Target, a stress-response A/B barrel domain-containing protein from Rhodococcus: MPICHIVTLSFTADLPAEVMPQLEQRLTEFVDGRAGIVSYTCGIDLGLHESNADFAIAASFDSMTALEAYTSHPRHQAIIAEFARPYLVTRSAAQFEL

Starting binder: VSLEEFIPEVLAEAREEARRVRTRSEKAWIVKRGRRKVLAAMGLPYSGRRYEGDPFSAVYEEVVNR

Folding the sequences together gives this model.
């Protein structure tokens, strides 16, 4: 069962300028070539609306097992712990069947 | 610094900082960051929704959408 995984993040005002570019780079490098990931994109919000989040991840997985492997992977967790979690104000997420 | 003085200072800083960056994304972050500084000083939670009379909405239109 293919799964779509959507996440948005908003950060504290003291977020260092390099953090969002680093988060994007580290996530992109982590997922490159990984089995079970059908598509993966992430990036900094374009600023089209003032109410938008700051950063987004849009991905799809070929199964719930693949999504769980991604979510629980120690390198993924380490990236989140270093670049996102210290500054995170809001995380909003949804997963739905494709 | 009082909130009455702090808010105009943050707005002025956001305008000046936004002038020094090139992309919509960078300008948007500067203005949103300014709002979050003010909310923190007021002891209010960070919100993705703007509030009535929020001066940062006008600044956003000025520096991001121009």
């Amino acid at each position: 069962m293919p799964i779509c995984h959507i996440v948005t993040l908003s950060f504290t005002a003291d977020l260092p300028a390099e953090v969002m570019p680093q988060l994007e780079q580290r996530l992109t490098e982590f997922v490159d070539g990984r089995a079970g990931i059908v598509s993966y994109t992430c990036g900094i919000d374009l600023g089209l609306h003032e109410s938008n989040a700051d950063f987004a991840i849009a991905a799809s997985f070929d199964s719930m097992t693949a999504l769980e492997a991604y979510t629980s992977h120690p390198r993924h967790q380490a990236i989140i712990a270093e670049f996102a979690r210290p500054y995170l104000v809001t995380r909003s997420a949804a997963q739905f069947e494709l | 610094v009082s909130l009455e003085e702090f808010i105009p200072e943050v707005l002025a800083e956001a305008r000046e900082e936004a002038r020094r960056v090139r992309t919509r994304s960078e300008k948007a972050w500067i203005v949103k960051r300014g709002r979050r500084k003010v909310l923190a000083a007021m002891g209010l939670p960070y919100s993705g929704r703007r509030y009535e009379g929020d001066p940062f909405s006008a600044v956003y239109e000025e520096v991001v959408n121009r």

Every structure and binding outcome described here is a computational prediction, not a measurement.

## Variant 1

Here Ala40Gln + Tyr46Glu + Asn65Asp raises predicted binding. In binder helix 2, Ala40 has no stable contact, whereas the longer, polar Gln40 hydrogen-bonds to target Asp14. In the binder's loop, Glu46 keeps the tyrosine's contacts with target Thr12 and Val89 and adds hydrogen bonds to Thr12 and the Ala13 backbone. Position 65, in helix 3, makes no lasting contact either way.

Elsewhere, binder Arg36 gains contact with target Ala13, while binder Arg24 and Arg50 stop resting against target Leu46 and Glu50, respectively. The new hydrogen bonds to this exposed loop plausibly explain the gain, though no mutation is tested alone. This becomes the running best.

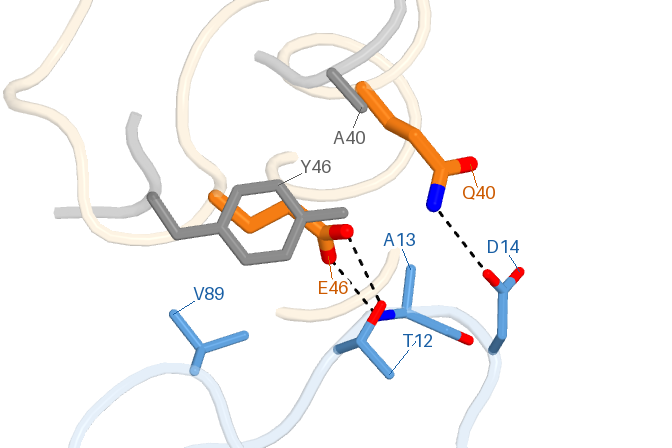
Tyr46Glu and Ala40Gln beside target Thr12, Ala13, Asp14 and Val89, with old side chains in gray, new ones in orange and target residues in blue. The close-ups each come from a single predicted structure, whose polar contacts are dashed; some don't hold up in repeat predictions, and the text doesn't count them.

## Variant 2

With Gln40Asn + Glu46Lys in place, the binder is predicted to hold the target far more loosely, and no reliable bound structure emerges. Asparagine may be too short to reach target Asp14, and lysine cannot accept hydrogen bonds as Glu46 can at target Thr12 and Ala13. Variant 1 remains the running best.

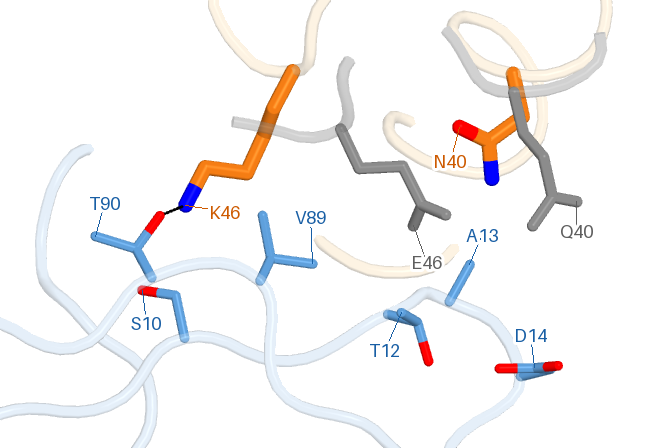
Glu46Lys and Gln40Asn with target Ser10, Thr12, Ala13, Asp14, Val89 and Thr90.

## Variant 3

I'd call Arg33Gln + Glu46Ile a heavy loser for predicted binding. The binder's placement becomes uncertain. Arg33, in helix 2, lies against target Ala13, which a shorter glutamine might cover less well. Isoleucine could suit target Val89, but its side chain cannot replace the hydrogen bonds of Glu46. Neither mutation is kept.

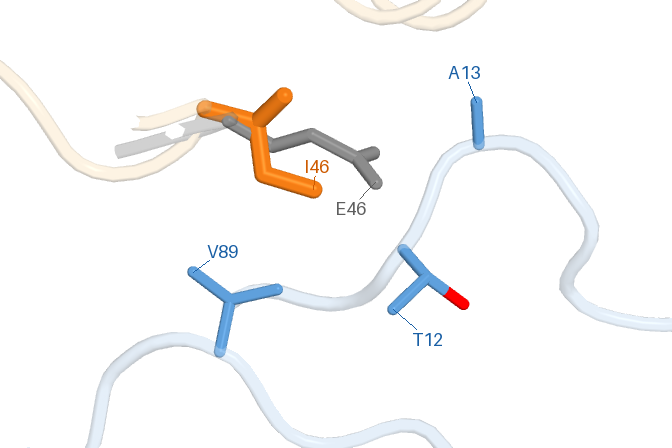
Glu46Ile with target Thr12, Ala13 and Val89.

## Variant 4

Here Glu9Arg + Leu11Val raises computed binding. Both positions lie in binder helix 1, and neither engages the target before or after, so contacts do not explain the gain. Swapping an acid for a base could help long-range attraction to this acidic target, but that is conjecture. Both mutations enter the running best.

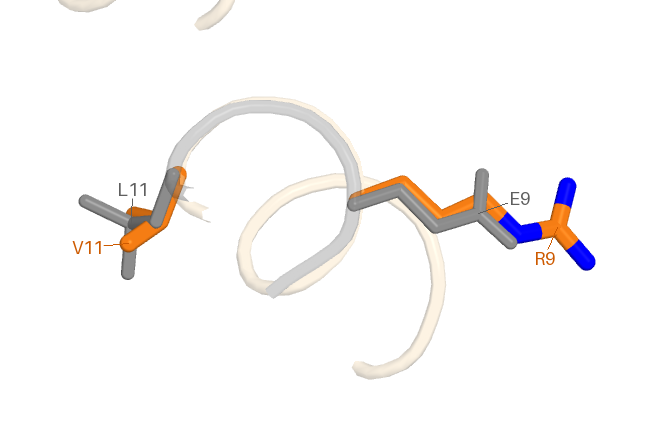
Glu9Arg and Leu11Val, with no target residue near enough to be drawn.

## Variant 5

Once Trp29Asn + Tyr60Arg is introduced, the binder is expected to bind far more loosely. No dependable complex is predicted. Trp29, in helix 2, sits against target Leu15, Met20 and Asp54, a partly hydrophobic patch that a small polar asparagine would probably leave uncovered. Tyr60, in helix 3, lies along target His49 and Glu50 and hydrogen-bonds to the Gly47 backbone, a fit that flexible arginine may not reproduce. Variant 4 stays the running best.

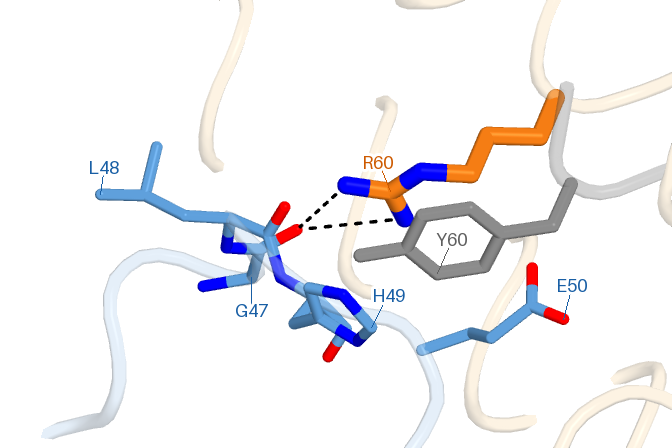
Tyr60Arg with target Gly47, Leu48, His49 and Glu50.

## Variant 6

I'd call Pro8Asp + Tyr51Phe a winner for predicted binding. Neither position 8 in binder helix 1 nor position 51 in the loop has a persistent target contact, before or after. Binder Arg24 even loses a hydrogen bond to the backbone of target Leu48, so the contacts leave the gain unexplained. Removing a proline may steady the helix. This is the new running best.

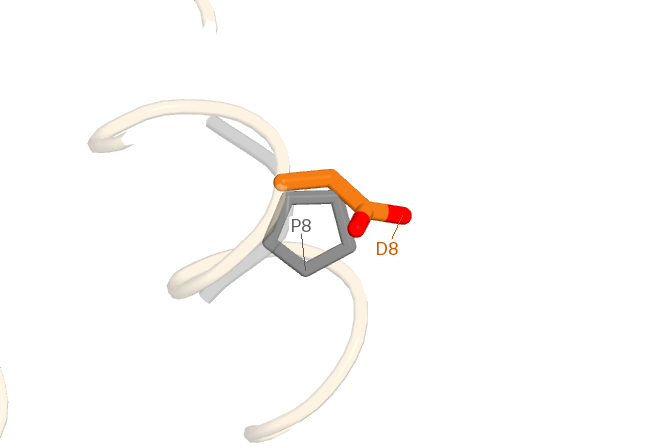
Pro8Asp, with no target residue within drawing range.

## Variant 7

Here Trp29Arg + Lys32Arg + Val59Ala sharply lowers predicted binding, leaving the docking unresolved. Arg29 would bring a charge to target Leu15 and Met20. Lys32, in helix 2, hydrogen-bonds to the backbone of target Asn52 and Ala53 and forms a salt bridge with Asp54; arginine keeps the charge, but its broader tip may not fit. Val59, in helix 3, has no regular target contact to lose. Variant 6 stays the running best.

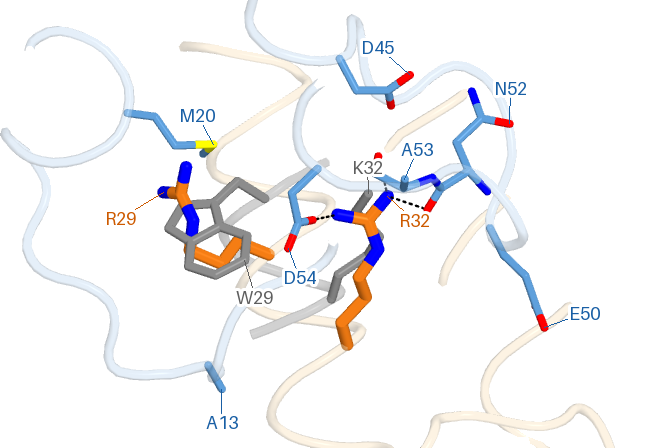
Lys32Arg and Trp29Arg with target Ala13, Met20, Asp45, Glu50, Asn52, Ala53 and Asp54.

## Variant 8

With Lys32Phe + Lys37Met in place, the modelled binder holds the target much more loosely. Phe32 rests against target Glu50, giving up the lysine's bonds to Asn52, Ala53 and Asp54. In the same helix, Met37 only grazes target Ala13, where Lys37 makes fuller contact. Binder Trp29 also loses target Met20.

Binder Tyr60 gains hydrogen bonds to the backbone of target Leu48 and His49, but these apparently do not compensate. Losing the polar network at position 32 is the likeliest cause, and the pair is dropped.

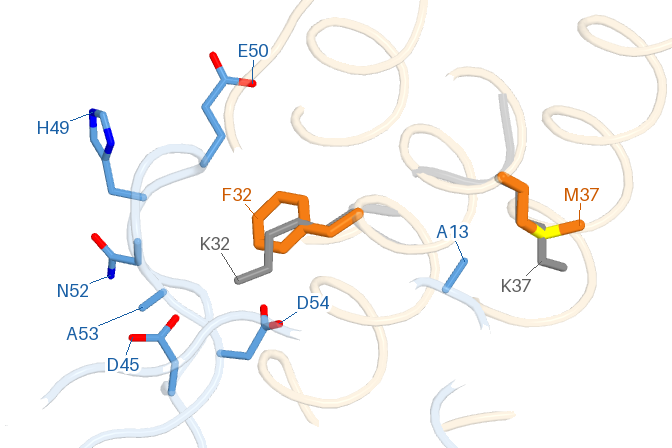
Lys32Phe and Lys37Met with target Ala13, Asp45, His49, Glu50, Asn52, Ala53 and Asp54.

## Variant 9

I'd call Trp29Arg + Gln40Ala + Glu46Ile a major loser for computed binding. The binder finds no well-defined position. The mutations remove the ring against target Leu15 and Met20, along with the side chains that hydrogen-bond to Thr12, Ala13 and Asp14. Together they probably loosen the hold on that whole target loop, and none is carried forward.

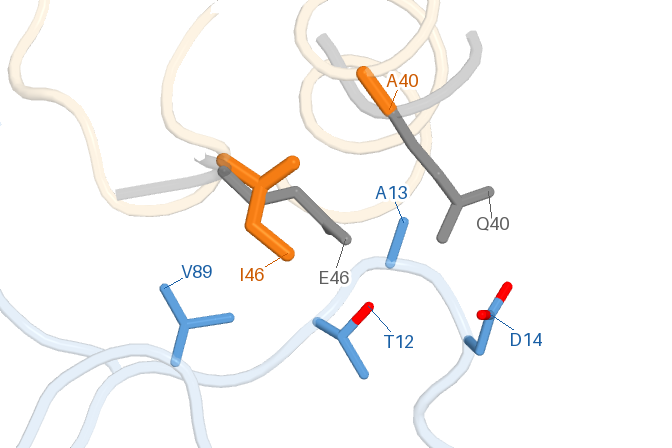
Glu46Ile and Gln40Ala, laid onto the earlier design's pose, with target Thr12, Ala13, Asp14 and Val89.

## Variant 10

Here Ser25Leu + Gln40Ala greatly lowers expected binding, and the complex cannot be modelled with confidence. Ser25, in helix 2, hydrogen-bonds to the backbone of target Asp45 and nestles against Leu46, close enough for a backbone-to-backbone hydrogen bond. Leucine lacks the hydroxyl and may crowd that approach, while Ala40 cannot supply the bond to target Asp14. The running best is unchanged.

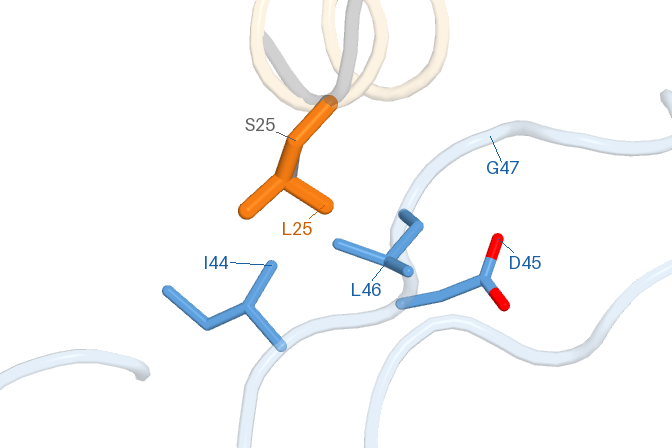
Ser25Leu, overlaid on the earlier design's pose, with target Ile44, Asp45, Leu46 and Gly47.

## Variant 11

Once Arg24Val + Ser25Gln is introduced, the binder is predicted to bind much more loosely. No convincing binding mode appears. Arg24, in helix 2, stretches along target Gly47 and Leu48 and hydrogen-bonds to the Gly47 backbone, which calls for length and a donor that valine lacks. Glutamine is polar, but may be too long for the serine's place beside target Asp45. Both are set aside.

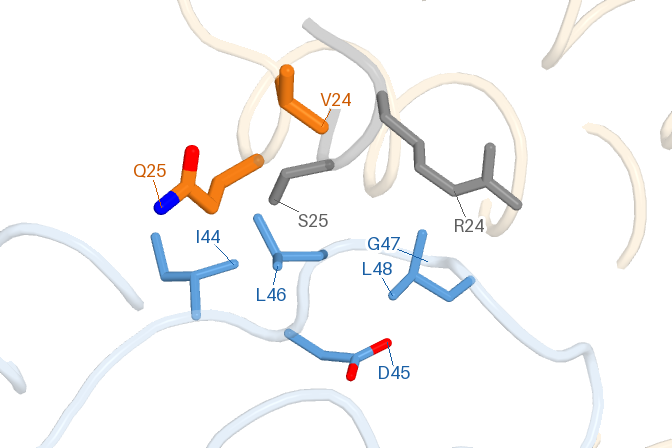
Ser25Gln and Arg24Val with target Ile44, Asp45, Leu46, Gly47 and Leu48.

## Variant 12

I'd call Trp29Leu + Glu46Phe + Tyr60Asn a loser for predicted binding by a wide margin. The bound arrangement is uncertain. Leucine stays hydrophobic but offers target Leu15 and Met20 less surface than tryptophan. Phe46 has no polar group for target Thr12 and Ala13, and Asn60 probably falls short of target Gly47. Any of these could contribute, and the running best stands.

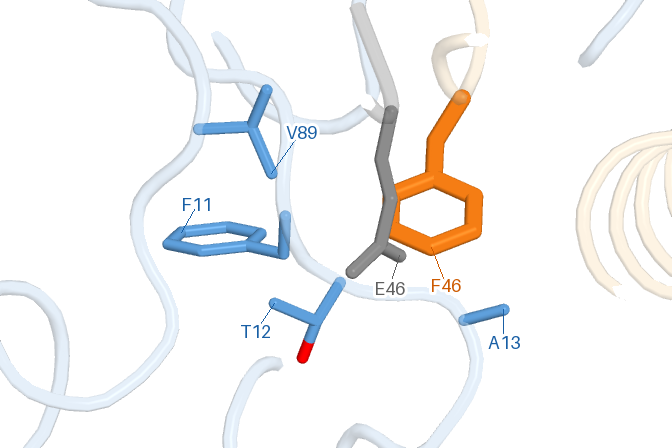
Glu46Phe with target Phe11, Thr12, Ala13 and Val89.

## Variant 13

Here Arg36Val + Phe56Arg steeply lowers computed binding, with no trustworthy placement of the binder. Arg36, in helix 2, hydrogen-bonds to the backbone of target Phe11, touches Ala13 and pairs with Asp54. Valine can supply neither polar interaction. Phe56, in helix 3, merely brushes target Glu50, so any harm from arginine there might come through the binder's own fold. The pair is discarded.

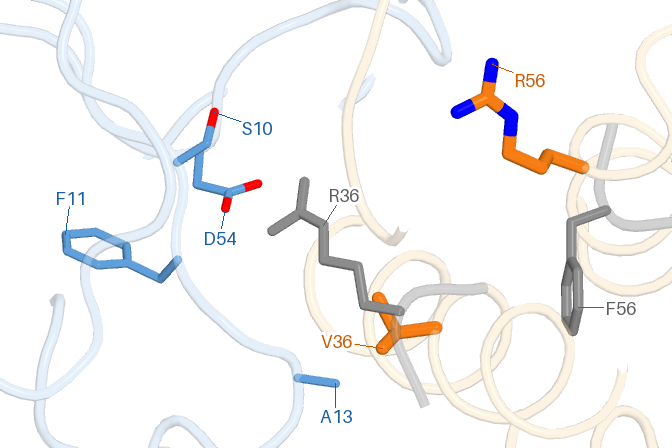
Arg36Val and Phe56Arg with target Ser10, Phe11, Ala13 and Asp54.

## Variant 14

With Ser25Asp + Tyr60Asn in place, the binder is expected to hold the target far more loosely, and its position is poorly defined. Aspartate would put a negative charge beside target Asp45 and remove the serine's hydroxyl donor. Asn60 gives up the ring along target His49 and Glu50. Both changes plausibly weaken the grip on the same loop, and neither is kept.

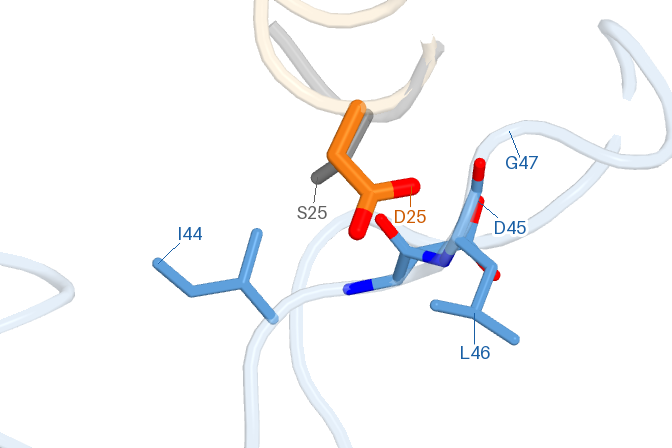
Ser25Asp, placed on the earlier design's pose, with target Ile44, Asp45, Leu46 and Gly47.

## Variant 15

I'd call Lys37Arg + Tyr60Arg a severe loser for modelled binding. No credible complex results. Arg37 preserves the charge and long chain next to target Ala13, so suspicion falls more on the loss of the Tyr60 ring and its hydrogen bond to target Gly47. The two effects are not separated, and the running best stays.

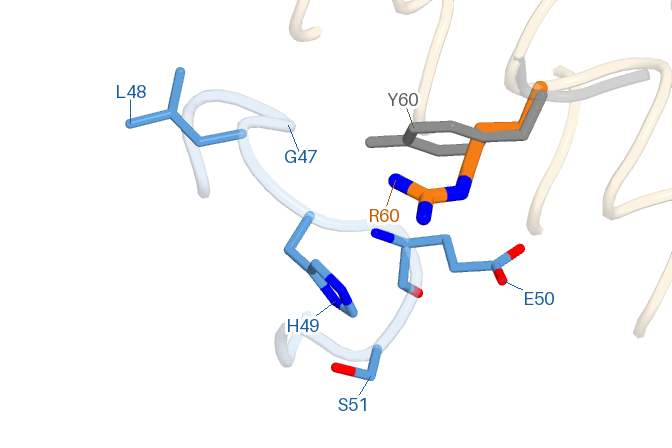
Tyr60Arg, laid onto the earlier design's pose, with target Gly47, Leu48, His49, Glu50 and Ser51.

## Variant 16

Here Ser57Asn + Val64Ile strongly lowers predicted binding and leaves the docking in doubt. Both sit in binder helix 3, where Ser57 hydrogen-bonds to target Glu50 and Val64 just skims target Gly47. Slightly larger side chains might push the helix away from this loop, though the contacts do not readily explain so large a drop. Neither is carried forward.

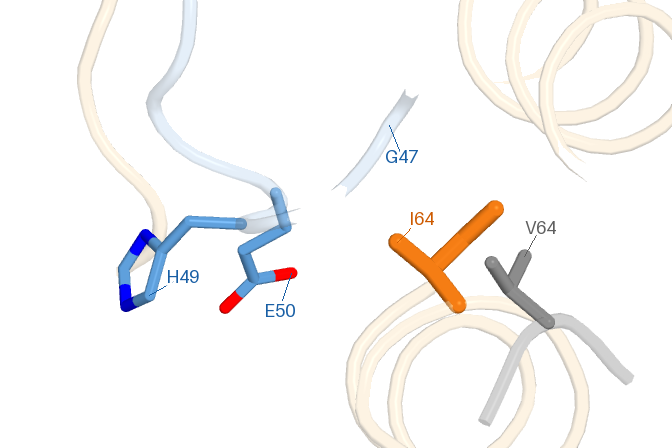
Val64Ile, overlaid on the earlier design's pose, with target Gly47, His49 and Glu50.

## Variant 17

Once Ser25Ala + Trp29Arg + Gln40Ala is introduced, the binder is computed to bind far more loosely. It settles into no clear position. Alanine should fit at position 25 but has no hydroxyl for the backbone of target Asp45. With the ring against target Met20 and the bond to Asp14 also removed, this says little about Ala25 alone. The running best is retained.

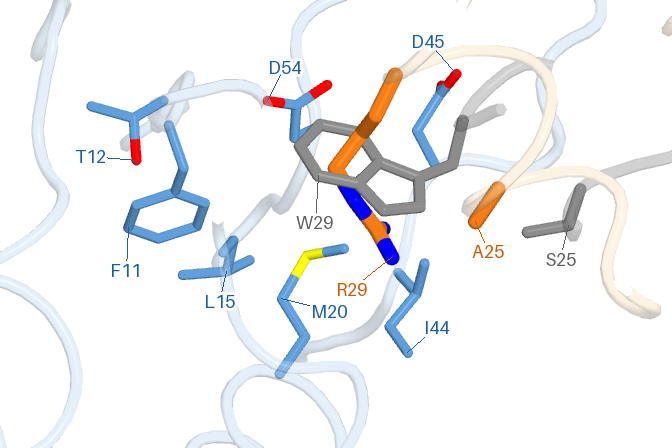
Trp29Arg and Ser25Ala with target Phe11, Thr12, Leu15, Met20, Ile44, Asp45 and Asp54.

## Variant 18

I'd call Trp29Arg + Glu46Pro a heavy loser for expected binding. The bound structure is unreliable. Arginine could in principle pair with target Asp54, but seems a poor substitute for tryptophan against Leu15 and Met20. Proline removes the carboxylate near target Thr12 and Ala13 and may reshape the binder's loop. Both are dropped.

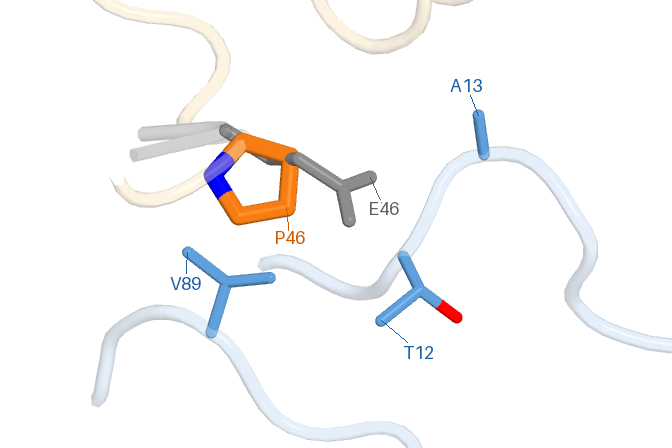
Glu46Pro with target Thr12, Ala13 and Val89.

## Variant 19

Here Arg24Trp + Ser57Lys greatly lowers predicted binding, and no dependable complex forms in the model. Rigid tryptophan may be unable to follow the arginine's path along target Gly47 and Leu48. Lysine complements the charge of target Glu50, but may be too long for the spot where Ser57 bonds to it. Variant 6 remains the running best.

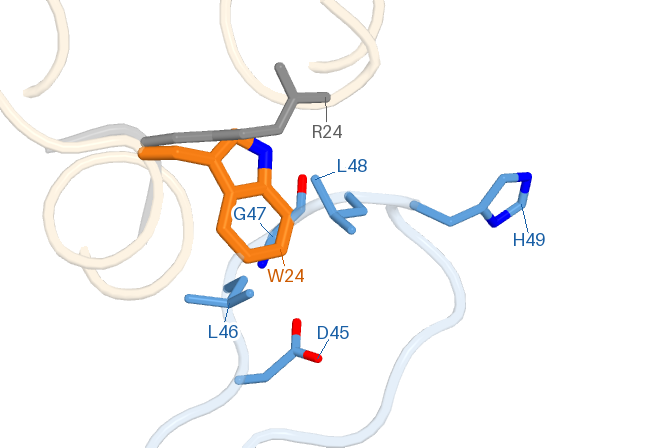
Arg24Trp, placed on the earlier design's pose, with target Asp45, Leu46, Gly47, Leu48 and His49.

## The overall best design

Variant 6 is the best overall, with a confidently modelled interface and far better predicted binding than the start. It carries Pro8Asp + Glu9Arg + Leu11Val + Ala40Gln + Tyr46Glu + Tyr51Phe + Asn65Asp.

Final binder: VSLEEFIDRVVAEAREEARRVRTRSEKAWIVKRGRRKVLQAMGLPESGRRFEGDPFSAVYEEVVDR

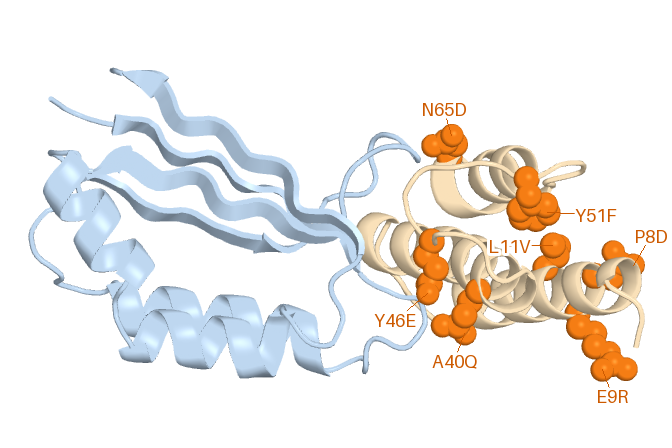
The final complex, with the target in pale blue, the binder in pale orange and side chains that differ from the start as orange spheres.

## What the target wants

Mutations always come in groups here, so preferences at single positions are inferences. The predictions favor a binder whose helix 2 carries most of the interface, with a large aromatic, Trp29, against target Leu15 and Met20. They favor basic side chains at the target's acids: Lys32 and Arg36 pair with Asp54 while bonding to nearby backbone, and Arg35 pairs with Glu50.

Along the target loop from Asp45 to Glu50, the favored binder residues are a long donor at Arg24, small hydroxyls at Ser25 and Ser57, and a hydrogen-bonding ring at Tyr60. At target Thr12 to Asp14, they are the polar Gln40 and the acceptor Glu46, with the long chains of Arg33 and Lys37 covering Ala13.

The predictions argue against replacing the aromatics at binder positions 29 and 60, enlarging either serine, or stripping the polar groups from positions 24, 32, 36, 40 and 46. Even charge-preserving swaps appear only in variants that fare much worse. Once these contacts are in place, the predictions favor preserving them and varying positions away from the interface.